# Fitting an antibody to a bacterial eL8-family protein

How do you cover a greasy patch that is ringed with positive charge? That is the problem posed by this site on a bacterial ribosomal protein eL8/eL30/eS12/Gadd45 domain-containing protein. Its helices display leucines and isoleucines, which favor burial, beside arginines and a lysine, which are costly to take out of water without a polar partner.

Target sequence: MSSEKNRRTANLLSICIKAGKTVRGFDSAVEAVRDGTACCVLTASDSSEKTVKEVGFYCGKFGIRHFRTELSKFDIGRLCGKETGVVAVTDKGFADGFERIISDGSQ

The binder is an antibody Fv, with heavy (VH) and light (VL) variable domains.

Starting design: VH: QVQLVQSGAEVKKPGASVKVSCKASGYTFLLYVINWMRQAPGQGLEWMGWIYPEQNIKTYADKFQGRVTFTLDTSISTAYMELSRLRSDDTAVYYCARMARELGGSFDYWGQGTLVTVSS VL: DVVMTQSPLSLPVTLGQPASISCRSSQSVVAFNGLDALHWYLQKPGQSPQLLIYLVSNRGSGVPDRFSGSGSGTDFTLKISRVEAEDVGVYYCMQGAPTEDTFGQGTKLEIK

This is the structural model for those sequences.
């Protein structure tokens, strides 16, 4: 992901947080996936491979989009107030926005 | 030289709609949230919602849900607020404001305001 | 719904004297980034509001250092060390932490 995509992702995430449309942390994100409130899940670039694999499993099982971002736990923590490797997005519009940023210019 | 320039004053009858424009200049329009507020005569400020231009994502305050619509024309760096089914208590000065890119979401630049008068 | 309560609502002050305005929130205004999302605006007569203080204590661009902000939790204060004639207007606190931004009722500062 280019440094511009990183800035756009971070900016959208900060707005999503201000809108109250996120749930942070692995356990809370997986619960949001299982109860149908998650529209996508973001994982940090430096999340453990165990964490990424488990998030991917739950998202795949429940048909929820999973995006591996280039934002570090530190970058996400600066936005969320505490370091986390996992954020669930609970609004379709924001989730679609993250998908658009990730796919933009990938060609 | 950040500027937000709003459309001129409007006089409307109850039941009508009004659309207020907010033209931005001096910064990258797509990258900053635009907030909308109003201020009834002699009253305080009331937040109406916001729009994020890059993703066309909108949030409306509960009080205005169903009556207010935010739209954009990104080719001219302009945001619009439309309020429908106007009542006399919608008489107010309407403001747009840019949300700062810093954490905290403060409003660092405001439009000059647009007076909307709703009377029979 | 976070209710922001300002005190006093009317504040007559002698030129050169200090002034203090209180803002209390009905609940915590900590944003998800761990900072208190509490801001102050000044609306001078006939003008749009302008940013005065952001994130409790940071002065906006061009704001004189006689303005200061403090507080935490639910209690916040704006202070003016020496009131000048140009400080006349209505002061609003605003919180941005919950899903909706809300303003205090305003404090009208006048020179007596």

Every structure and binding effect here is a computed prediction, presumably a sensible estimate but never a measurement. Numbering runs sequentially along each chain rather than by an antibody scheme. Binder residues carry VH or VL, and residues without a chain label belong to the target.

Round 1. What does VH Y52V, in CDR-H2, do to the starting design? Result: the variant is far less likely to bind, by the model. The tyrosine hydrogen-bonds to the target's N11 and lies against L12 and I15. With valine, the antibody cannot be placed reliably, so there are no new contacts to inspect. The short side chain probably cannot cover the same stretch of helix. Tyrosine stays.

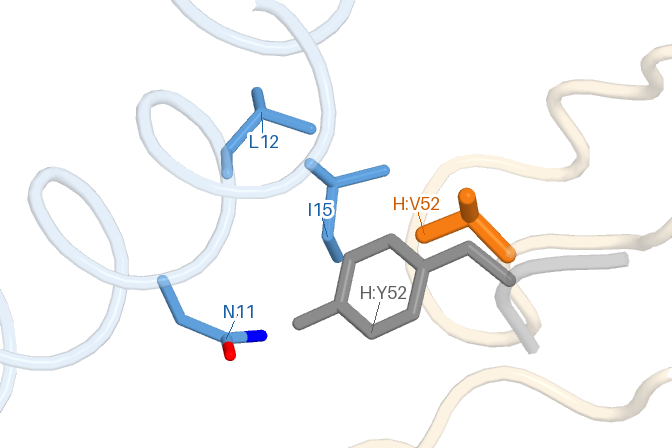
VH Y52V with target residues N11, L12 and I15, showing the old side chain in gray, the new one in orange and the target's residues in blue. Here and below, any dashes link polar atoms that lie close in one sampled model; only those that persist from model to model count as bonds in the text.

Round 2. What happens when VH E54R reverses a charge in the same loop? Result: it scores far below the starting design. The glutamate rests against the target's R8 and forms a salt bridge with it, while the variant has no dependable predicted arrangement. Trading attraction for repulsion between arginines is the likely cause, and glutamate is retained.

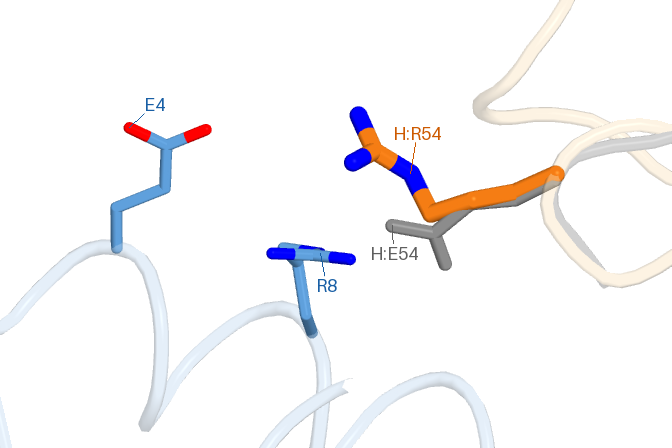
VH E54R, with the variant laid onto the earlier design's pose, beside target E4 and R8.

Round 3. How does VL P98E, in CDR-L3, fare? Result: by the model, binding becomes far less likely. The proline only grazes the target's K18. An acid near a lysine sounds attractive, but no trustworthy complex emerges. Contacts do not explain this, though the loop's shape or the available room may matter. Proline remains.

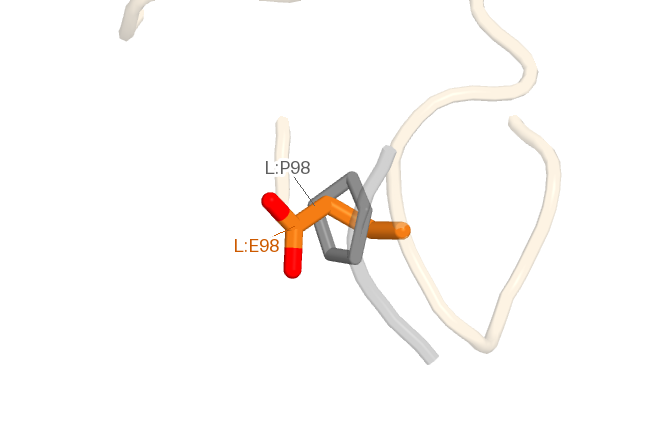
VL P98E, with no target residue close enough to be drawn.

Round 4. What about a glutamate in CDR-H1, through VH L31E? Result: this variant scores above the start and becomes the best design so far. The leucine's contact is a backbone hydrogen bond to N11, which makes no use of its greasy side chain. Glutamate instead forms a salt bridge with the target's R7, plausibly a better match for this charged edge of the site.

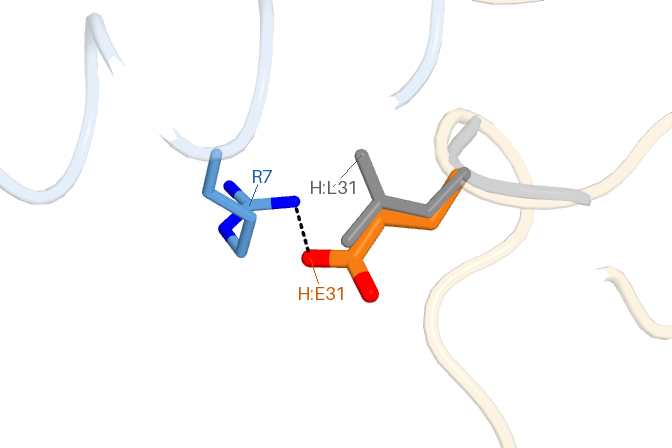
VH L31E beside target R7.

Round 5. What comes of placing a large ring in CDR-L3 with VL T99W? Result: it scores below the best design so far and is dropped. Threonine lightly brushes K18, A19 and G20. Tryptophan settles against A19 and G20 and makes a backbone-to-backbone hydrogen bond with K18. Nearby, VL F32 gains contact with G20, while VL P98 loses K18. The bulk may shift the loop at a cost the new contacts do not repay.

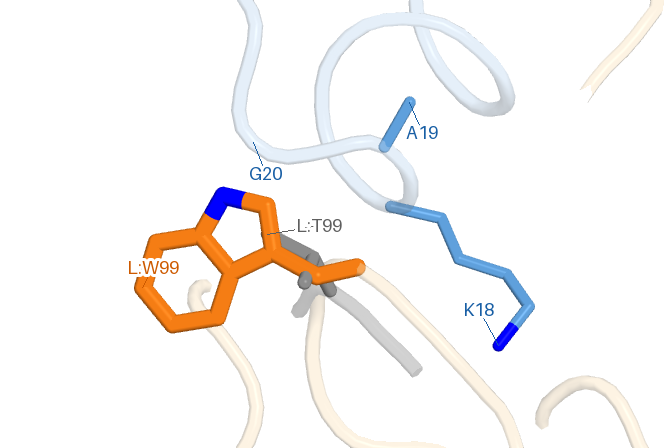
VL T99W with target K18, A19 and G20.

Round 6. How does CDR-H3 respond to VH R101L? Result: the design is far more likely to bind, by the model, and the mutation is carried forward with VH L31E. Arginine scarcely reaches N11, whereas leucine fits against N11, S14 and I15. VH E31 also gains packing against R7. Leucine probably helps both by covering the helix and by removing a positive charge from an already positive neighborhood.

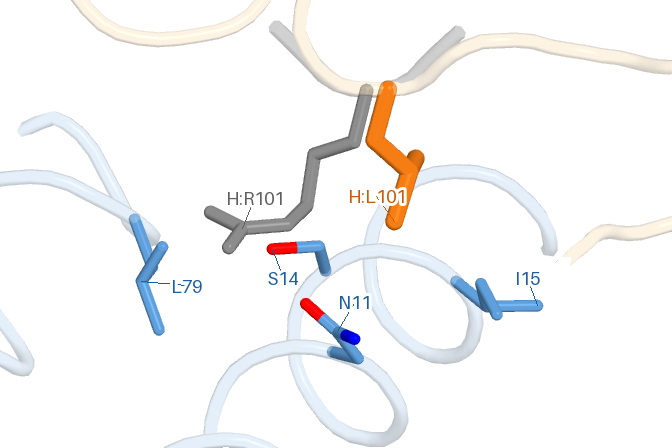
VH R101L with target N11, S14, I15 and L79.

Round 7. What if leucine replaces the CDR-H2 tyrosine, as VH Y52L? Result: the variant scores below the best design so far. Tyrosine spans L12 and I15, but leucine reaches only I15. The packing of VH E31 against R7 and VH E54 against R8 also goes, as does the hydrogen bond from VH Q55 to R100. Together with round 1, this suggests that the ring's reach matters beyond mere greasiness. Tyrosine is kept.

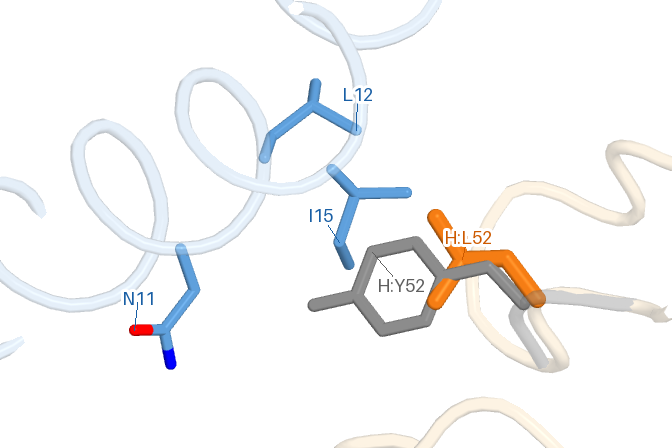
VH Y52L with target N11, L12 and I15.

Round 8. What does removing a side chain with VL T99G do? Result: the model finds binding about as likely as before. Threonine, which now rests on A19, gives way to a glycine whose backbone hydrogen-bonds to that of K18. VL P98 loses its contact with K18. These changes may simply cancel, and threonine stays.

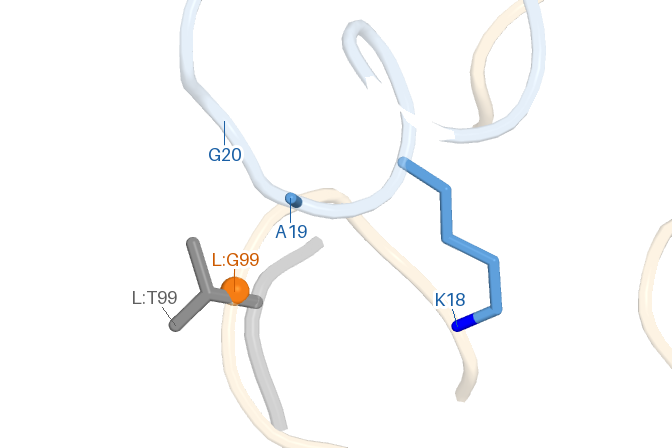
VL T99G with target K18, A19 and G20.

Round 9. How do VH V33T in CDR-H1 and VH I57L in CDR-H2 work together? Result: the pair scores about level with the best design so far, and neither is adopted. Threonine touches I15 as valine does, and leucine takes over isoleucine's contacts with G93 and F94, although VH Q55 slips away from the target's I101. Similar sizes appear to preserve the fit.

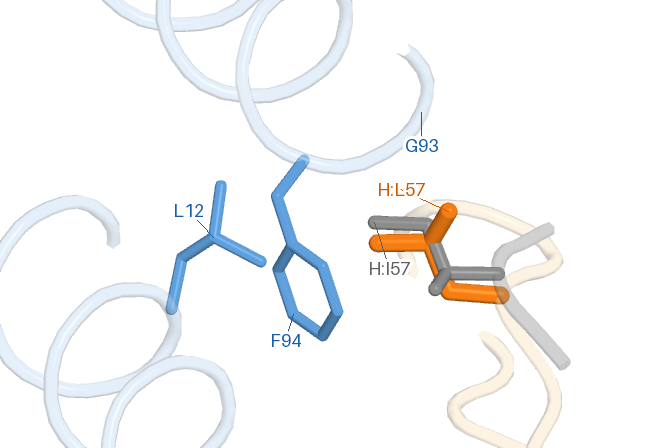
VH I57L with target L12, G93 and F94.

Round 10. What is the effect of VL P98W? Result: binding is far less likely, by the model, so the mutation is discarded. Proline now sits against K18, while the much larger tryptophan hardly meets it, and VH W50 loses contact with A19. Since glutamate also fares badly here, this turn of the loop may be unable to accommodate long side chains.

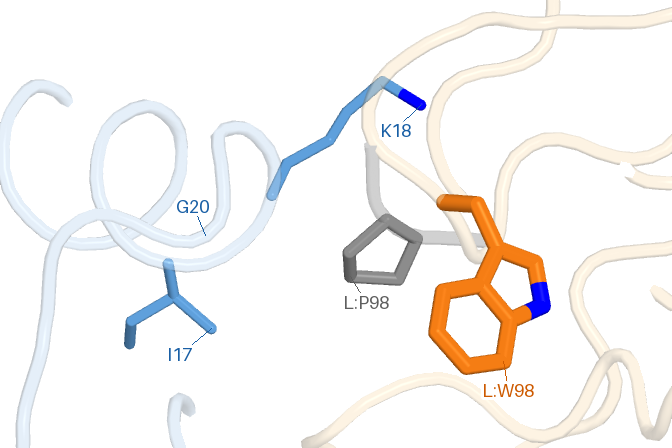
VL P98W with target I17, K18 and G20.

Round 11. What happens when VH V33T is paired with VL T99Y? Result: the combination scores below the best design so far and is set aside. VH T33 keeps the I15 contact, while VL Y99 lies on G20 instead of A19. VH E31 and VH Y52 gain hydrogen bonds to N11, but VH L101 loses its packing there. Rounds 5 and 9 point suspicion at the new aromatic ring, though neither mutation is tested alone.

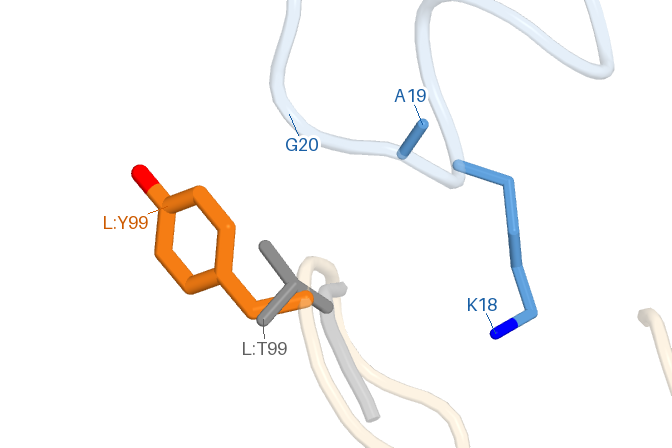
VL T99Y with target K18, A19 and G20.

Round 12. How does a larger hydrophobic residue, VH L101W, suit CDR-H3? Result: it scores far below the leucine version, which is retained. Tryptophan keeps S14 and I15 but exchanges N11 for K18, and VH E31 loses its packing against R7. With arginine also inferior here, the position seems to favor a compact nonpolar group that sits close to the helix.

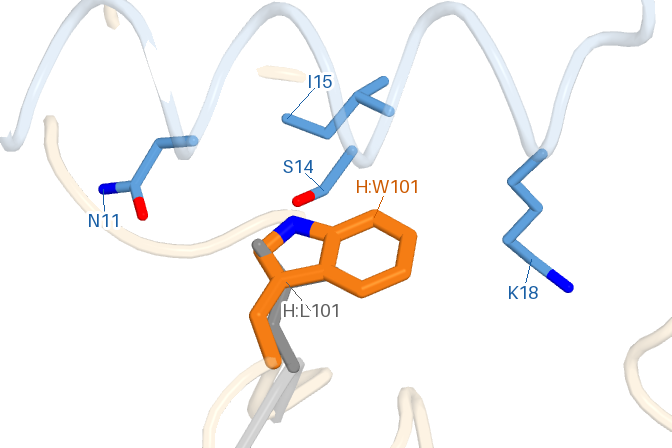
VH L101W with target N11, S14, I15 and K18.

Round 13. What follows from swapping a ring for an acid in CDR-L1, with VL F32D? Result: the predicted chance of binding is essentially unchanged, and phenylalanine stays. Its ring lies against L79 and C80, whereas aspartate meets I17. VH E31 and VH Y52 gain hydrogen bonds to N11, while VH L101 loses N11 and VL P98 loses K18. The ring's contacts appear to be replaceable.

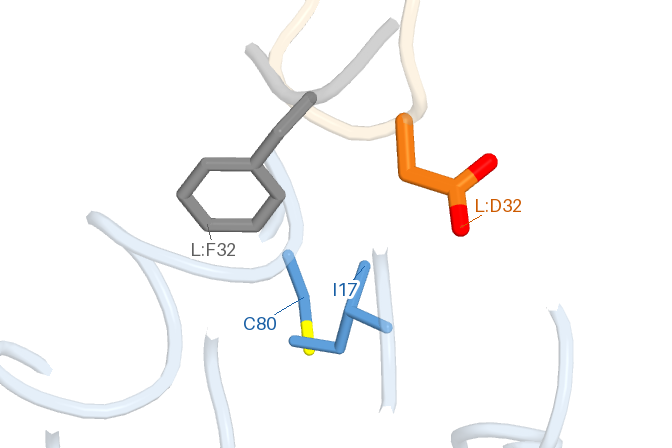
VL F32D, with the old binder laid onto the new pose, beside target I17 and C80.

Round 14. What does adding a small side chain to CDR-L3 with VL G96S change? Result: the variant scores roughly even with the best design so far. Glycine and serine both hydrogen-bond to K18 through the backbone, which presumably explains why the added hydroxyl matters so little. Glycine remains.

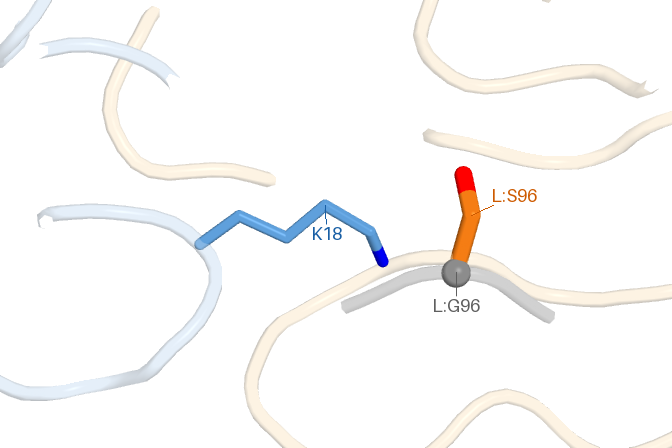
VL G96S beside target K18.

Round 15. And what about a polar ring in CDR-L1, VL F32H? Result: by the model, it is about as likely to bind, and it is not taken up. Histidine touches I17 in place of phenylalanine's L79 and C80, and VH W50 loses A19. Similar outcomes for such different side chains suggest a tolerant position.

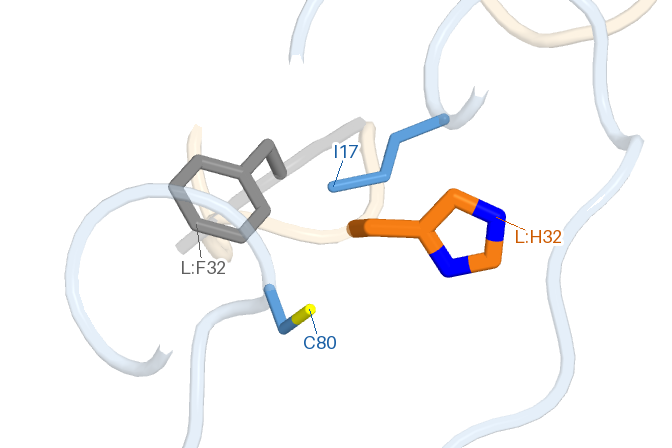
VL F32H, with the old binder laid onto the new pose, beside target I17 and C80.

Round 16. How do VH Q55F in CDR-H2 and VL P98G in CDR-L3 fare together? Result: the pair scores above the best design so far, and both are carried forward. Phenylalanine gives up glutamine's hydrogen bonds to R100 but keeps its contacts with the target's L12, G97 and I101, a nonpolar patch that should suit a ring. Glycine replaces proline's packing against K18 with a backbone hydrogen bond. Elsewhere, VH E54 gains a backbone hydrogen bond to R100, while VH W50 loses A19 and VH M99 loses K18. Either mutation, or both, could account for the gain.

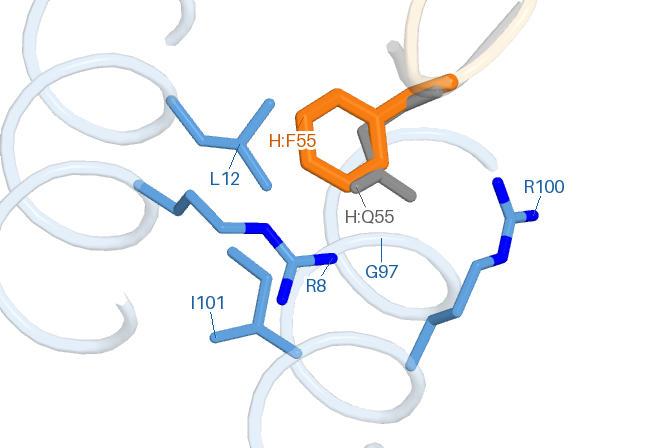
VH Q55F with target R8, L12, G97, R100 and I101.

Round 17. What does lengthening a CDR-H1 side chain with VH V33M do? Result: the model makes this variant less likely to bind, and valine stays. Methionine touches I15 as valine does, but packing is lost between VH E31 and R7 and between VH L101 and S14. The extra length may crowd its neighbors, which would fit the tolerance for valine-sized threonine in round 9.

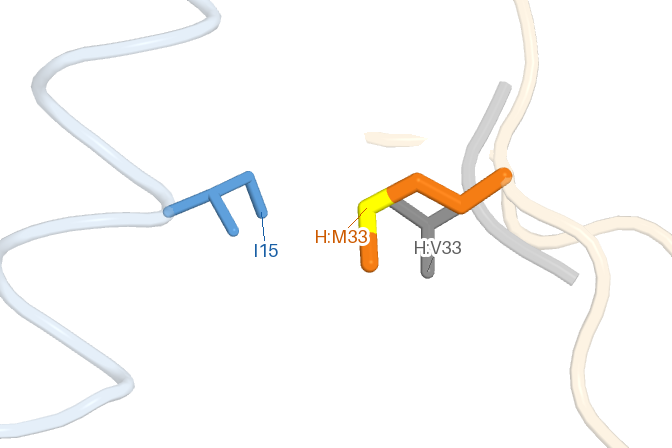
VH V33M beside target I15.

The best design overall is the one from round 16. It carries VH L31E, VH Q55F, VH R101L and VL P98G, and by the model it is far more likely to bind than the start, with a confidently predicted interface.

Final design: VH: QVQLVQSGAEVKKPGASVKVSCKASGYTFLEYVINWMRQAPGQGLEWMGWIYPEFNIKTYADKFQGRVTFTLDTSISTAYMELSRLRSDDTAVYYCARMALELGGSFDYWGQGTLVTVSS VL: DVVMTQSPLSLPVTLGQPASISCRSSQSVVAFNGLDALHWYLQKPGQSPQLLIYLVSNRGSGVPDRFSGSGSGTDFTLKISRVEAEDVGVYYCMQGAGTEDTFGQGTKLEIK

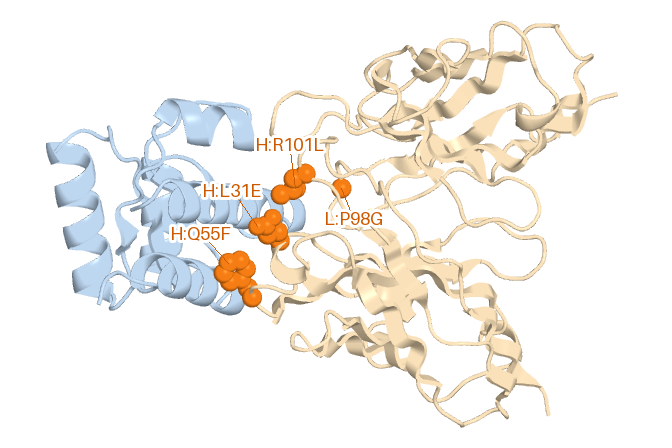
The whole final complex, with the target in pale blue, the binder in pale orange and the side chains that differ from the start as orange spheres.

So what does this target want from a binder? The predictions favor closely fitted cover for the helix face running from N11 to I15. VH V33, VH W50, VH Y52, VH M99 and VH L101 all converge on I15, and size appears to matter: tyrosine is preferred at VH 52, leucine at VH 101 and a small branched residue at VH 33. Alongside them, VH F55 and VH I57 cover the nonpolar surface formed by the target's L12, G93, F94, G97 and I101.

Around that core, the predictions favor partners for the positive charges. VH E31 pairs with R7, despite the like charge of nearby E4, and VH E54 pairs with R8. K18 is held by a salt bridge from VL D101 and by backbone hydrogen bonds from VL G96 and VL G98, although the support for glycine at VL 98 is shared with phenylalanine at VH 55. VL 32 accepts varied chemistry, and VL 96 tolerates serine.

The changes to avoid, by the model, are a positive charge at VH 54 or VH 101, a smaller aliphatic residue at VH 52, extra bulk at VH 33 or VH 101, glutamate or tryptophan at VL 98, and large rings at VL 99. Several of these keep or add a contact of their own while disturbing others, so judge each side chain by what happens to its neighbors too.